The target is a ubiquitin-like domain-containing protein from the aphid *Aphis gossypii*, possibly shown as one domain of the full protein.

Target: MAESKGDAPENRITIKVESSIVGHYDTVFYSMKKTSKIQILMNAYCERTGFDIRSIRFVFNNRVISERVTPSFLEMEDGSEIYVHRAQGGPDDYNNLYLL
Starting binder: PPKLPVKLAMILDYEGNRYIVLLYEDENGEERALWFNLKTGELFVSSDVDGALAILEENKKKRRWLTRAEFEKHKEEIREKLKQ

This is the structural model for those sequences.
């Protein structure tokens, strides 16, 4: 993979994004800097898939992740997996927290 | 009915206090950082989400993820104080 070589090689990881959305199962790999906001990956995913970012959720280690955090903050490693689910206020996951 | 989705939930030991730190979206979809002092019961909310993340990043050894059980344990007290 060419991204393992470059001007900032040790600062990049490959992240596996896996959709569990019925009818839209997909696996996509993204290379990004560990210090960049995960928003970059989320935006790229939505552009590729056509999903509205507000209609889906990104999950790492069974927690919904904020677009403002970095792979470094989340302690992600090369090959870390993000799962994508439909966003909604149902009983479909234990990962969502709400103040109301 | 409106919901306030939580995008990050951690506990942080900081300067002699223990805080629950939440990032959530308010009723207008704007991100807020909520700090709840478990020692004093005081709560404050800030729009400086990047500042909250910086504090958490600077204190990796004193922070941990809040469990769902811990969140549910304190949720009603946080909700009550948030309305004040």

Every structure and every binding effect described here was computed, not measured.

The first candidate carried the edits R63M and W65Q, both on the binder's strand 5. Together they appeared detrimental to predicted binding. The binder's R63 had hydrogen-bonded to the backbone of the target's F73 and packed against it; M63 kept only the packing. W65 had rested on the target's R63 and L74, and Q65 held no steady contact. A likely reason is that glutamine is smaller and more polar than tryptophan, and so covers less greasy surface. The starting binder remained the running best.

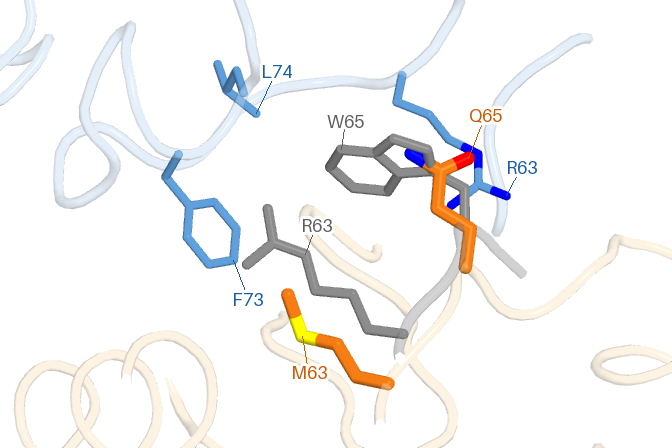
Close-up of R63M and W65Q with target residues R63, F73 and L74; the old side chains are gray, the new ones orange and the target's residues blue. Each close-up shows one of several predicted models, with close polar atoms joined by dashes; the text follows the consensus of the predictions, so the two can differ.

The next candidate carried L4M, in the N-terminal loop, and K75R, on helix 2. In comparison to the running best, this binder showed a gain in predicted affinity for the target. Position 4 kept a backbone-to-backbone hydrogen bond but moved it from the target's L99 to L100, where M4 also packed. K75 had bonded to the backbone of Y98; R75 bonded to that of L99. Both new side chains kept the character of the old, one oily and one positive, and the contacts don't show which mattered more. Both edits were carried forward.

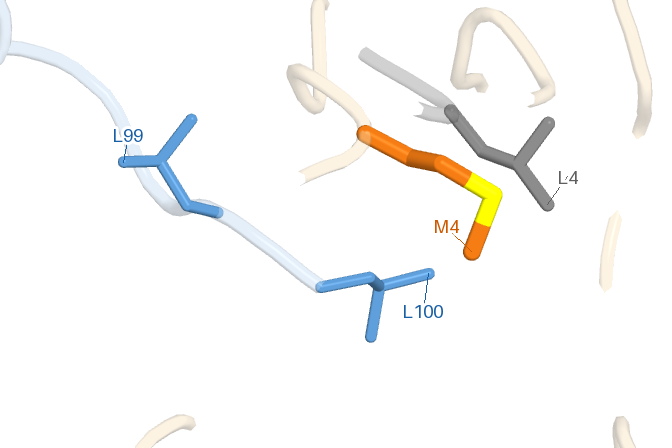
Close-up of L4M with target residues L99 and L100.

Onto that binder went L8V, on strand 1, and S47K, in a loop. All told, the variant was predicted to bind the target more weakly. V8 still packed on the target's F73, as L8 had, and position 47 had no steady target contact before or after. Valine is smaller than leucine and may have filled the space by F73 less well, but the contacts alone don't settle it. The running best was unchanged.

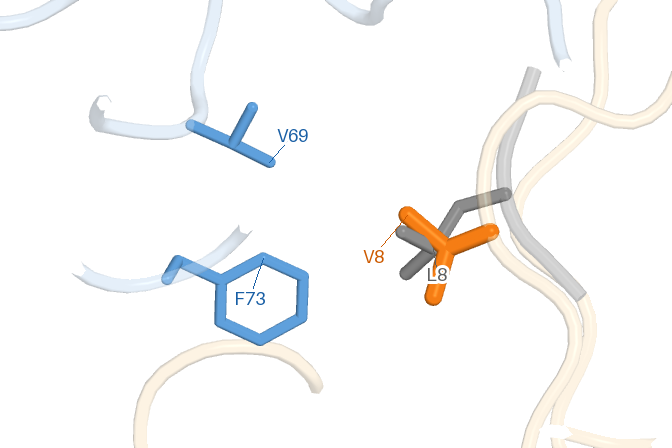
Close-up of L8V with target residues V69 and F73.

Another candidate paired L34K, on strand 3, with L56Q, on helix 1. The pair appeared strongly detrimental to predicted binding. In the running best, L56 packed on the target's F73, while L34 only grazed L100. The modelled interface was no longer reliable once both had changed, so no new contacts can be read from it. The probable cause is that both edits put polar or charged groups where oily ones had been. Neither was kept.

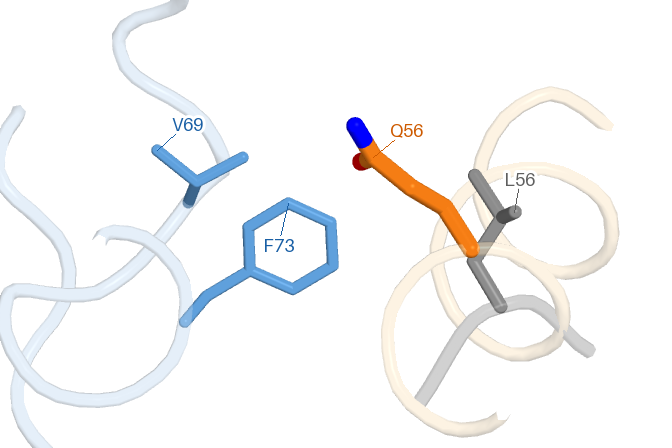
Close-up of L56Q, laid onto the earlier design's pose, with target residues V69 and F73.

K7R, on strand 1, was then tried with Y24H, on strand 2. In comparison to the running best, the binder carrying them showed essentially no change in predicted affinity. R7 kept the packing on the target's S66 and the salt bridge with E67, as expected when one positive side chain replaces another. H24, still a ring, kept Y24's packing on L100. With no clear gain, the running best stood.

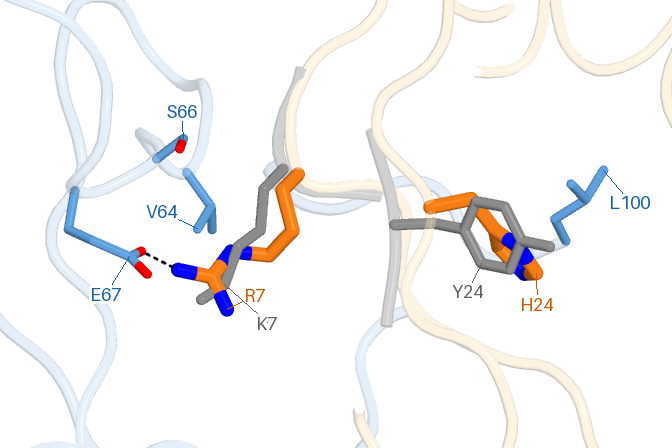
Close-up of K7R and Y24H with target residues V64, S66, E67 and L100.

The next two edits, R75Q and R79I, both fell on helix 2, facing the target's C-terminal end. All told, this variant was predicted to bind more weakly. Q75 still hydrogen-bonded to the target's backbone, at Y98 and L99. I79 packed on L99 and L100 but lost R79's hydrogen bond to the backbone of L100, since isoleucine has no polar group to offer. That loss may have contributed, though the edits weren't separated. Both arginines stayed.

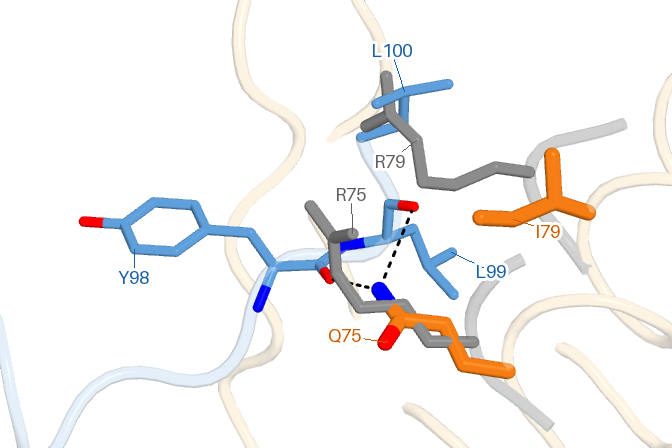
Close-up of R75Q and R79I with target residues Y98, L99 and L100.

L8V then returned with a different partner, N17K on strand 2. This time the pair appeared beneficial to predicted binding. V8 again packed on the target's F73, and K17, like N17, touched nothing on the target. Elsewhere, P5 and K7 came to pack on V64, and E25 formed a salt bridge with R57, while the binder's R63 lost its hydrogen bond to the backbone of F73. Since L8V had fared worse beside S47K, its effect seems to depend on its company, and neither edit can claim the gain. Both joined the running best.

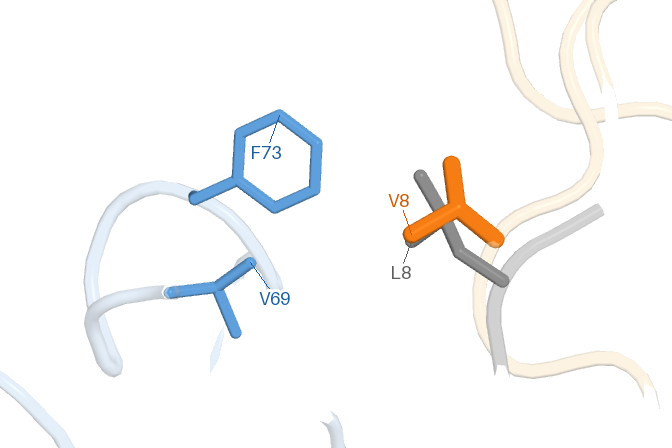
Close-up of L8V with target residues V69 and F73.

E80R and K83A came next, both on helix 2 and both away from the target. In comparison to the running best, the binder carrying them showed a further gain in predicted affinity. Neither position had a steady target contact before or after. V6 picked up packing on L99 and L100 while F71 lost its packing on L100, but nothing ties those shifts to the edits. The contacts leave this gain unexplained. Both edits were carried forward.

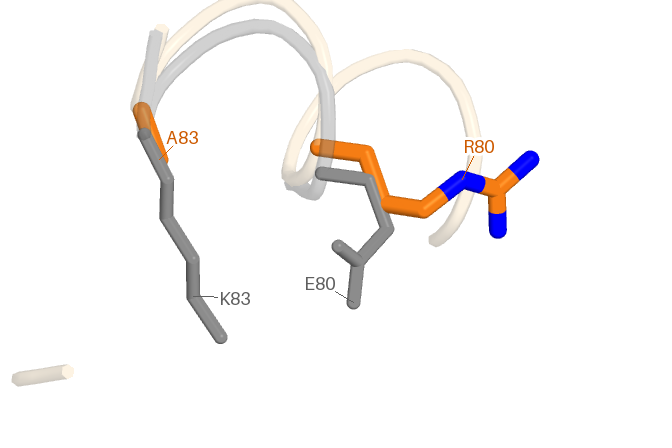
Close-up of E80R and K83A, with no target residue close enough to be drawn.

The following candidate carried K3P and K62R, both in loops. All told, it was predicted to bind the target far more weakly. K3 had formed a salt bridge with the target's D92 and packed on L99; P3 packed on Y98 instead. Proline carries no charge to pair with D92, which probably hurt. Position 62 had no steady target contact in either version. The binder's E25 also lost its salt bridge with R57. The running best kept K3 and K62.

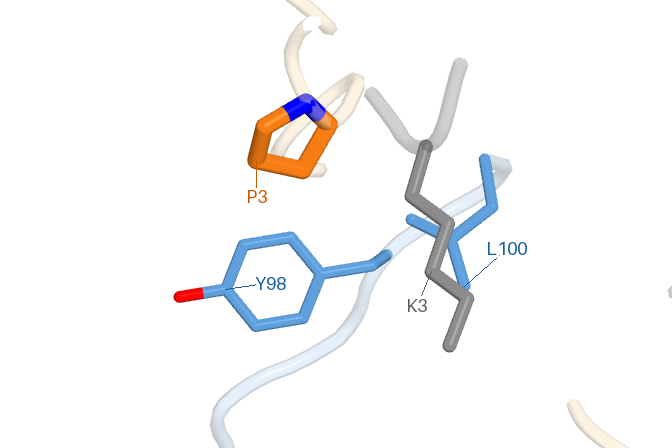
Close-up of K3P, with the old binder laid onto the new pose, and target residues Y98 and L100.

Y24D, on strand 2, was paired with E57Y, on helix 1. The two appeared strongly detrimental to predicted binding. Y24 had packed on the target's L100, and D24 hardly reached it. Position 57 made only marginal contact with F73 either way. A small, charged aspartate is a poor match for an oily leucine, which may explain much of the drop, whereas histidine at 24 had kept the contact at little predicted cost. Neither edit was adopted.

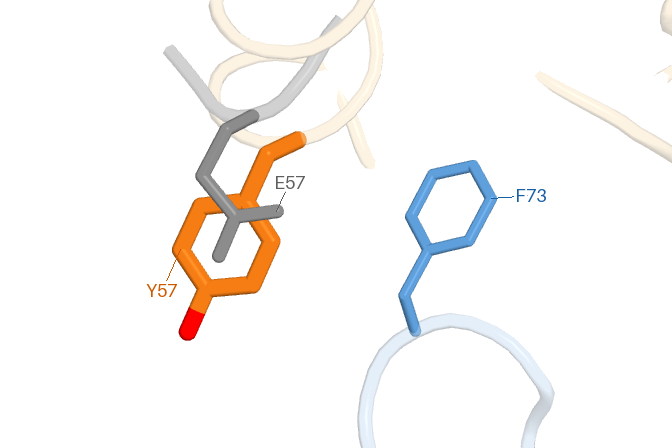
Close-up of E57Y with target residue F73.

Another candidate combined V8W, on strand 1, with R68A, at the start of helix 2. In comparison to the running best, it showed a large loss of predicted affinity. W8 still packed on the target's F73. The binder's R68 had used its side chain to hydrogen-bond with N96 and with the backbone of N96 and L97; A68 lost all of that, keeping only its own backbone's bond to Y98 and some packing there. Alanine has no polar side chain to replace those bonds, a plausible reason, though V8W may have added to the loss. The running best held.

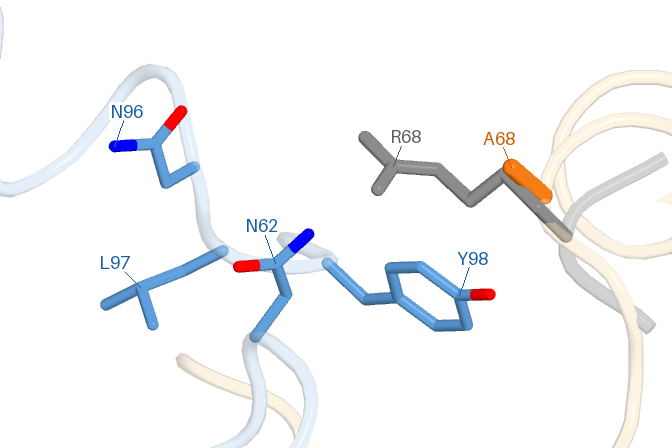
Close-up of R68A with target residues N62, N96, L97 and Y98.

L53M, on helix 1, and R79Y, on helix 2, were tried together. All told, the variant was predicted to bind far more weakly. M53 kept its packing on the target's V69 and F73 but not on R68. Y79 still packed on L100 but lost the hydrogen bond R79 had made to that residue's backbone. As with isoleucine, contact with L100 apparently didn't make up for the lost bond, though L53M clouds the reading. Neither edit was kept.

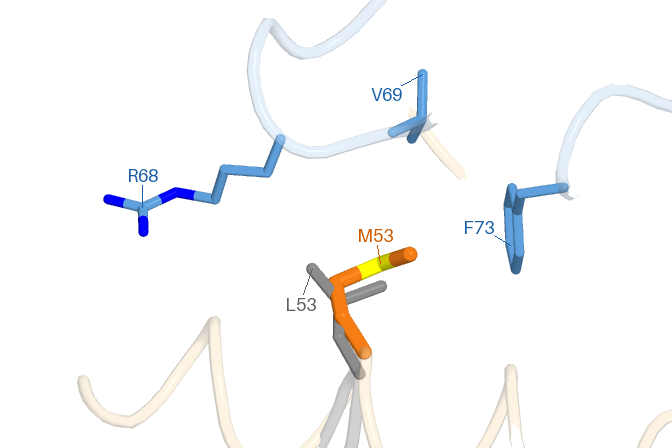
Close-up of L53M with target residues R68, V69 and F73.

R63Q, on strand 5, and R75L, on helix 2, replaced two arginines at once. The pair appeared strongly detrimental to predicted binding. Q63, shorter than arginine, scarcely touched the target's F73. L75 still packed on L99 but lost its packing on L100 and its hydrogen bond to the backbone of L99, which leucine's side chain cannot form. Either loss could have weakened the predicted binding. Both arginines remained.

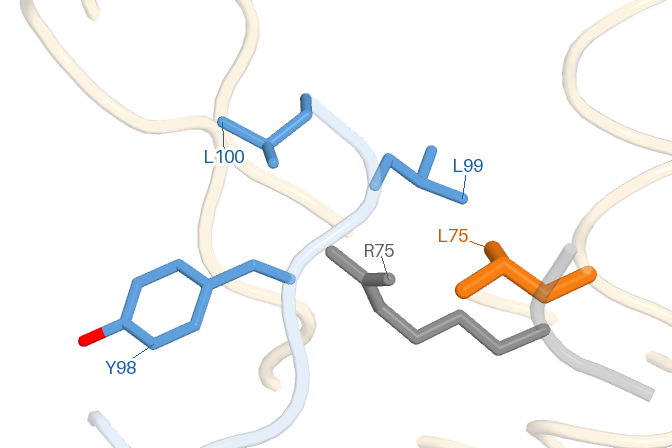
Close-up of R75L with target residues Y98, L99 and L100.

P5E, in the N-terminal loop, was paired with R63F, on strand 5. In comparison to the running best, the binder carrying them showed a large loss of predicted affinity. E5 gained a salt bridge with the target's R57, but E25 lost its own with the same residue, so one charge pair seems merely to have replaced another. P5's packing on V64 also went. F63 still packed on F73, so the contacts don't show why the drop was so large. The running best was unchanged.

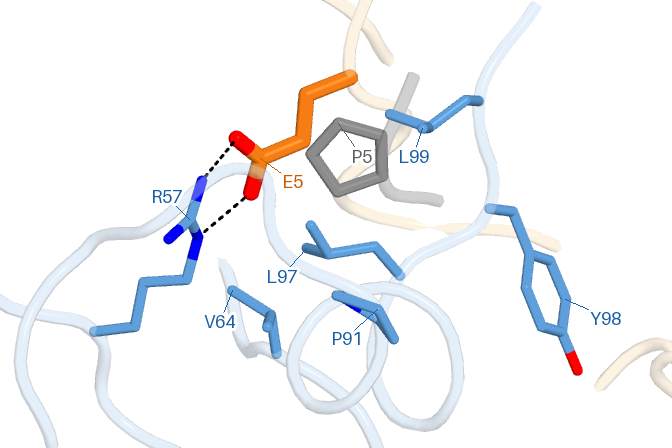
Close-up of P5E with target residues R57, V64, P91, L97, Y98 and L99.

E25S, on strand 2, was then combined with R79A, on helix 2. All told, the variant was predicted to bind more weakly. S25, uncharged, lost the salt bridge with the target's R57. A79 lost the hydrogen bond to the backbone of L100 and barely met L99. The binder also shifted on the target, so the loss can't be pinned on either edit. Both original residues stayed.

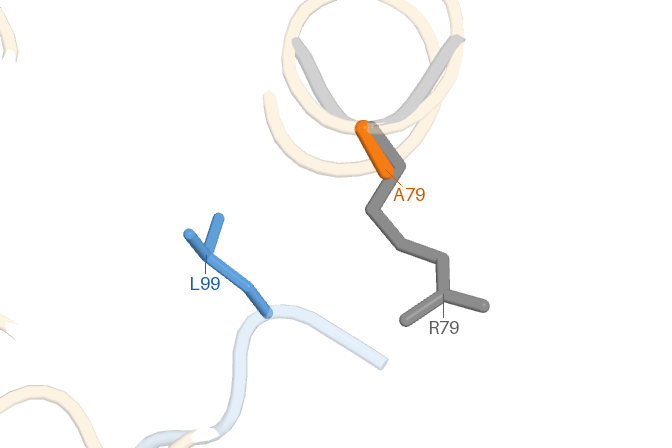
Close-up of R79A, with the old binder laid onto the new pose, and target residue L99.

The next candidate carried L53F, on helix 1, and R63D, on strand 5. These edits appeared strongly detrimental to predicted binding. F53 kept V69 and F73 but lost its packing on the target's R68, while D63 made no steady contact where the binder's R63 had packed on F73. Aspartate is probably too short and too polar to replace that packing. The pose shifted here too, which blurs the cause. Neither edit was adopted.

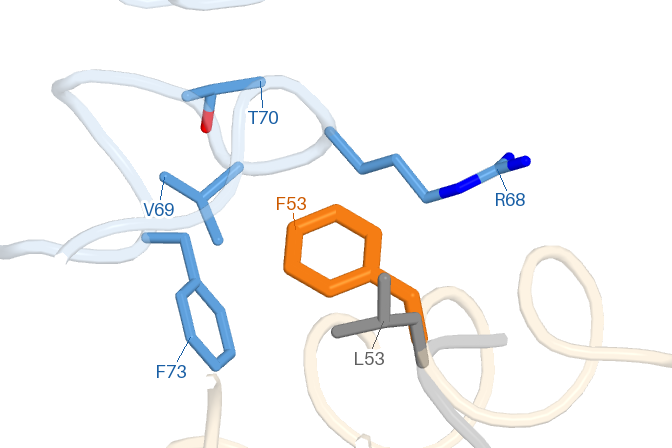
Close-up of L53F with target residues R68, V69, T70 and F73.

D50L, on helix 1, was tried with R68K, on helix 2. In comparison to the running best, this binder showed a large loss of predicted affinity. D50 had formed a salt bridge with the target's R68; L50, without a charge, hardly touched it. The binder's K68 kept hydrogen bonds to the backbone of N96 and L97 but lost the one to N96's side chain. The missing charge pair is a likely contributor, with the share of each edit unknown. The running best kept D50 and R68.

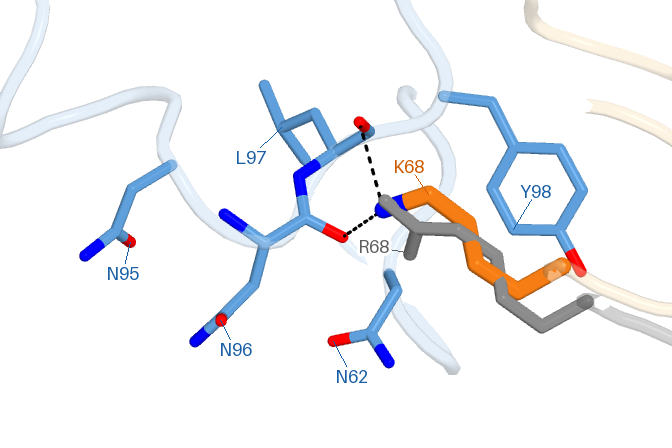
Close-up of R68K with target residues N62, N95, N96, L97 and Y98.

The overall best was therefore the binder that took up L4M, K75R, L8V, N17K, E80R and K83A. It was predicted to bind far more strongly than the starting design.

Final binder: PPKMPVKVAMILDYEGKRYIVLLYEDENGEERALWFNLKTGELFVSSDVDGALAILEENKKKRRWLTRAEFEKHREEIRRKLAQ

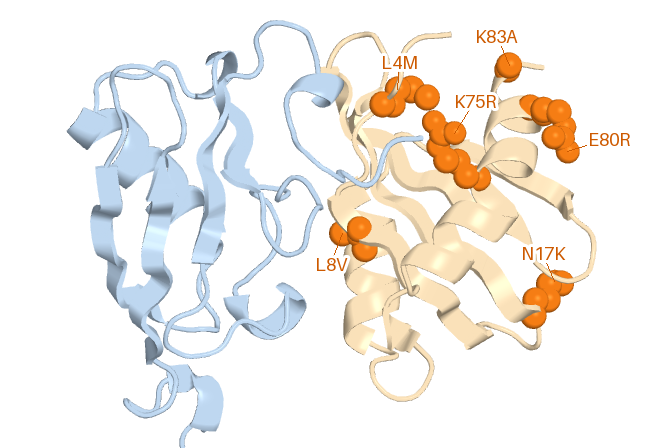
The whole final complex, with the target pale blue, the binder pale orange and the side chains that differ from the start shown as orange spheres.

Taken together, the predictions favor a binder that meets this target in two ways. Around F73, they favor oily side chains at positions 8, 53 and 56. Leucine and valine both packed at 8, with outcomes that varied with their partners, and every change tried at 53 or 56 came with a predicted loss. Arginine is favored at 63, where methionine, glutamine, phenylalanine and aspartate all sat in weaker candidates.

Along the target's C-terminal stretch, from N96 to L100, the predictions favor arginine at 68, 75 and 79, where it can pack and also hydrogen-bond to the backbone. Methionine at 4 and a ring at 24 suit the leucines there. Charges are favored where they have a partner: lysine at 3 for D92, glutamate at 25 for R57, and aspartate at 50 for the target's R68.

What the predictions advise against is placing polar or acidic groups against F73 or L100, trading the helix 2 arginines for purely oily residues, and removing a paired charge. Most of these edits were tested in pairs, so each lesson is a lead rather than a proof. The gains that came with N17K, E80R and K83A, none of which touched the target, are a reminder that contacts don't explain everything.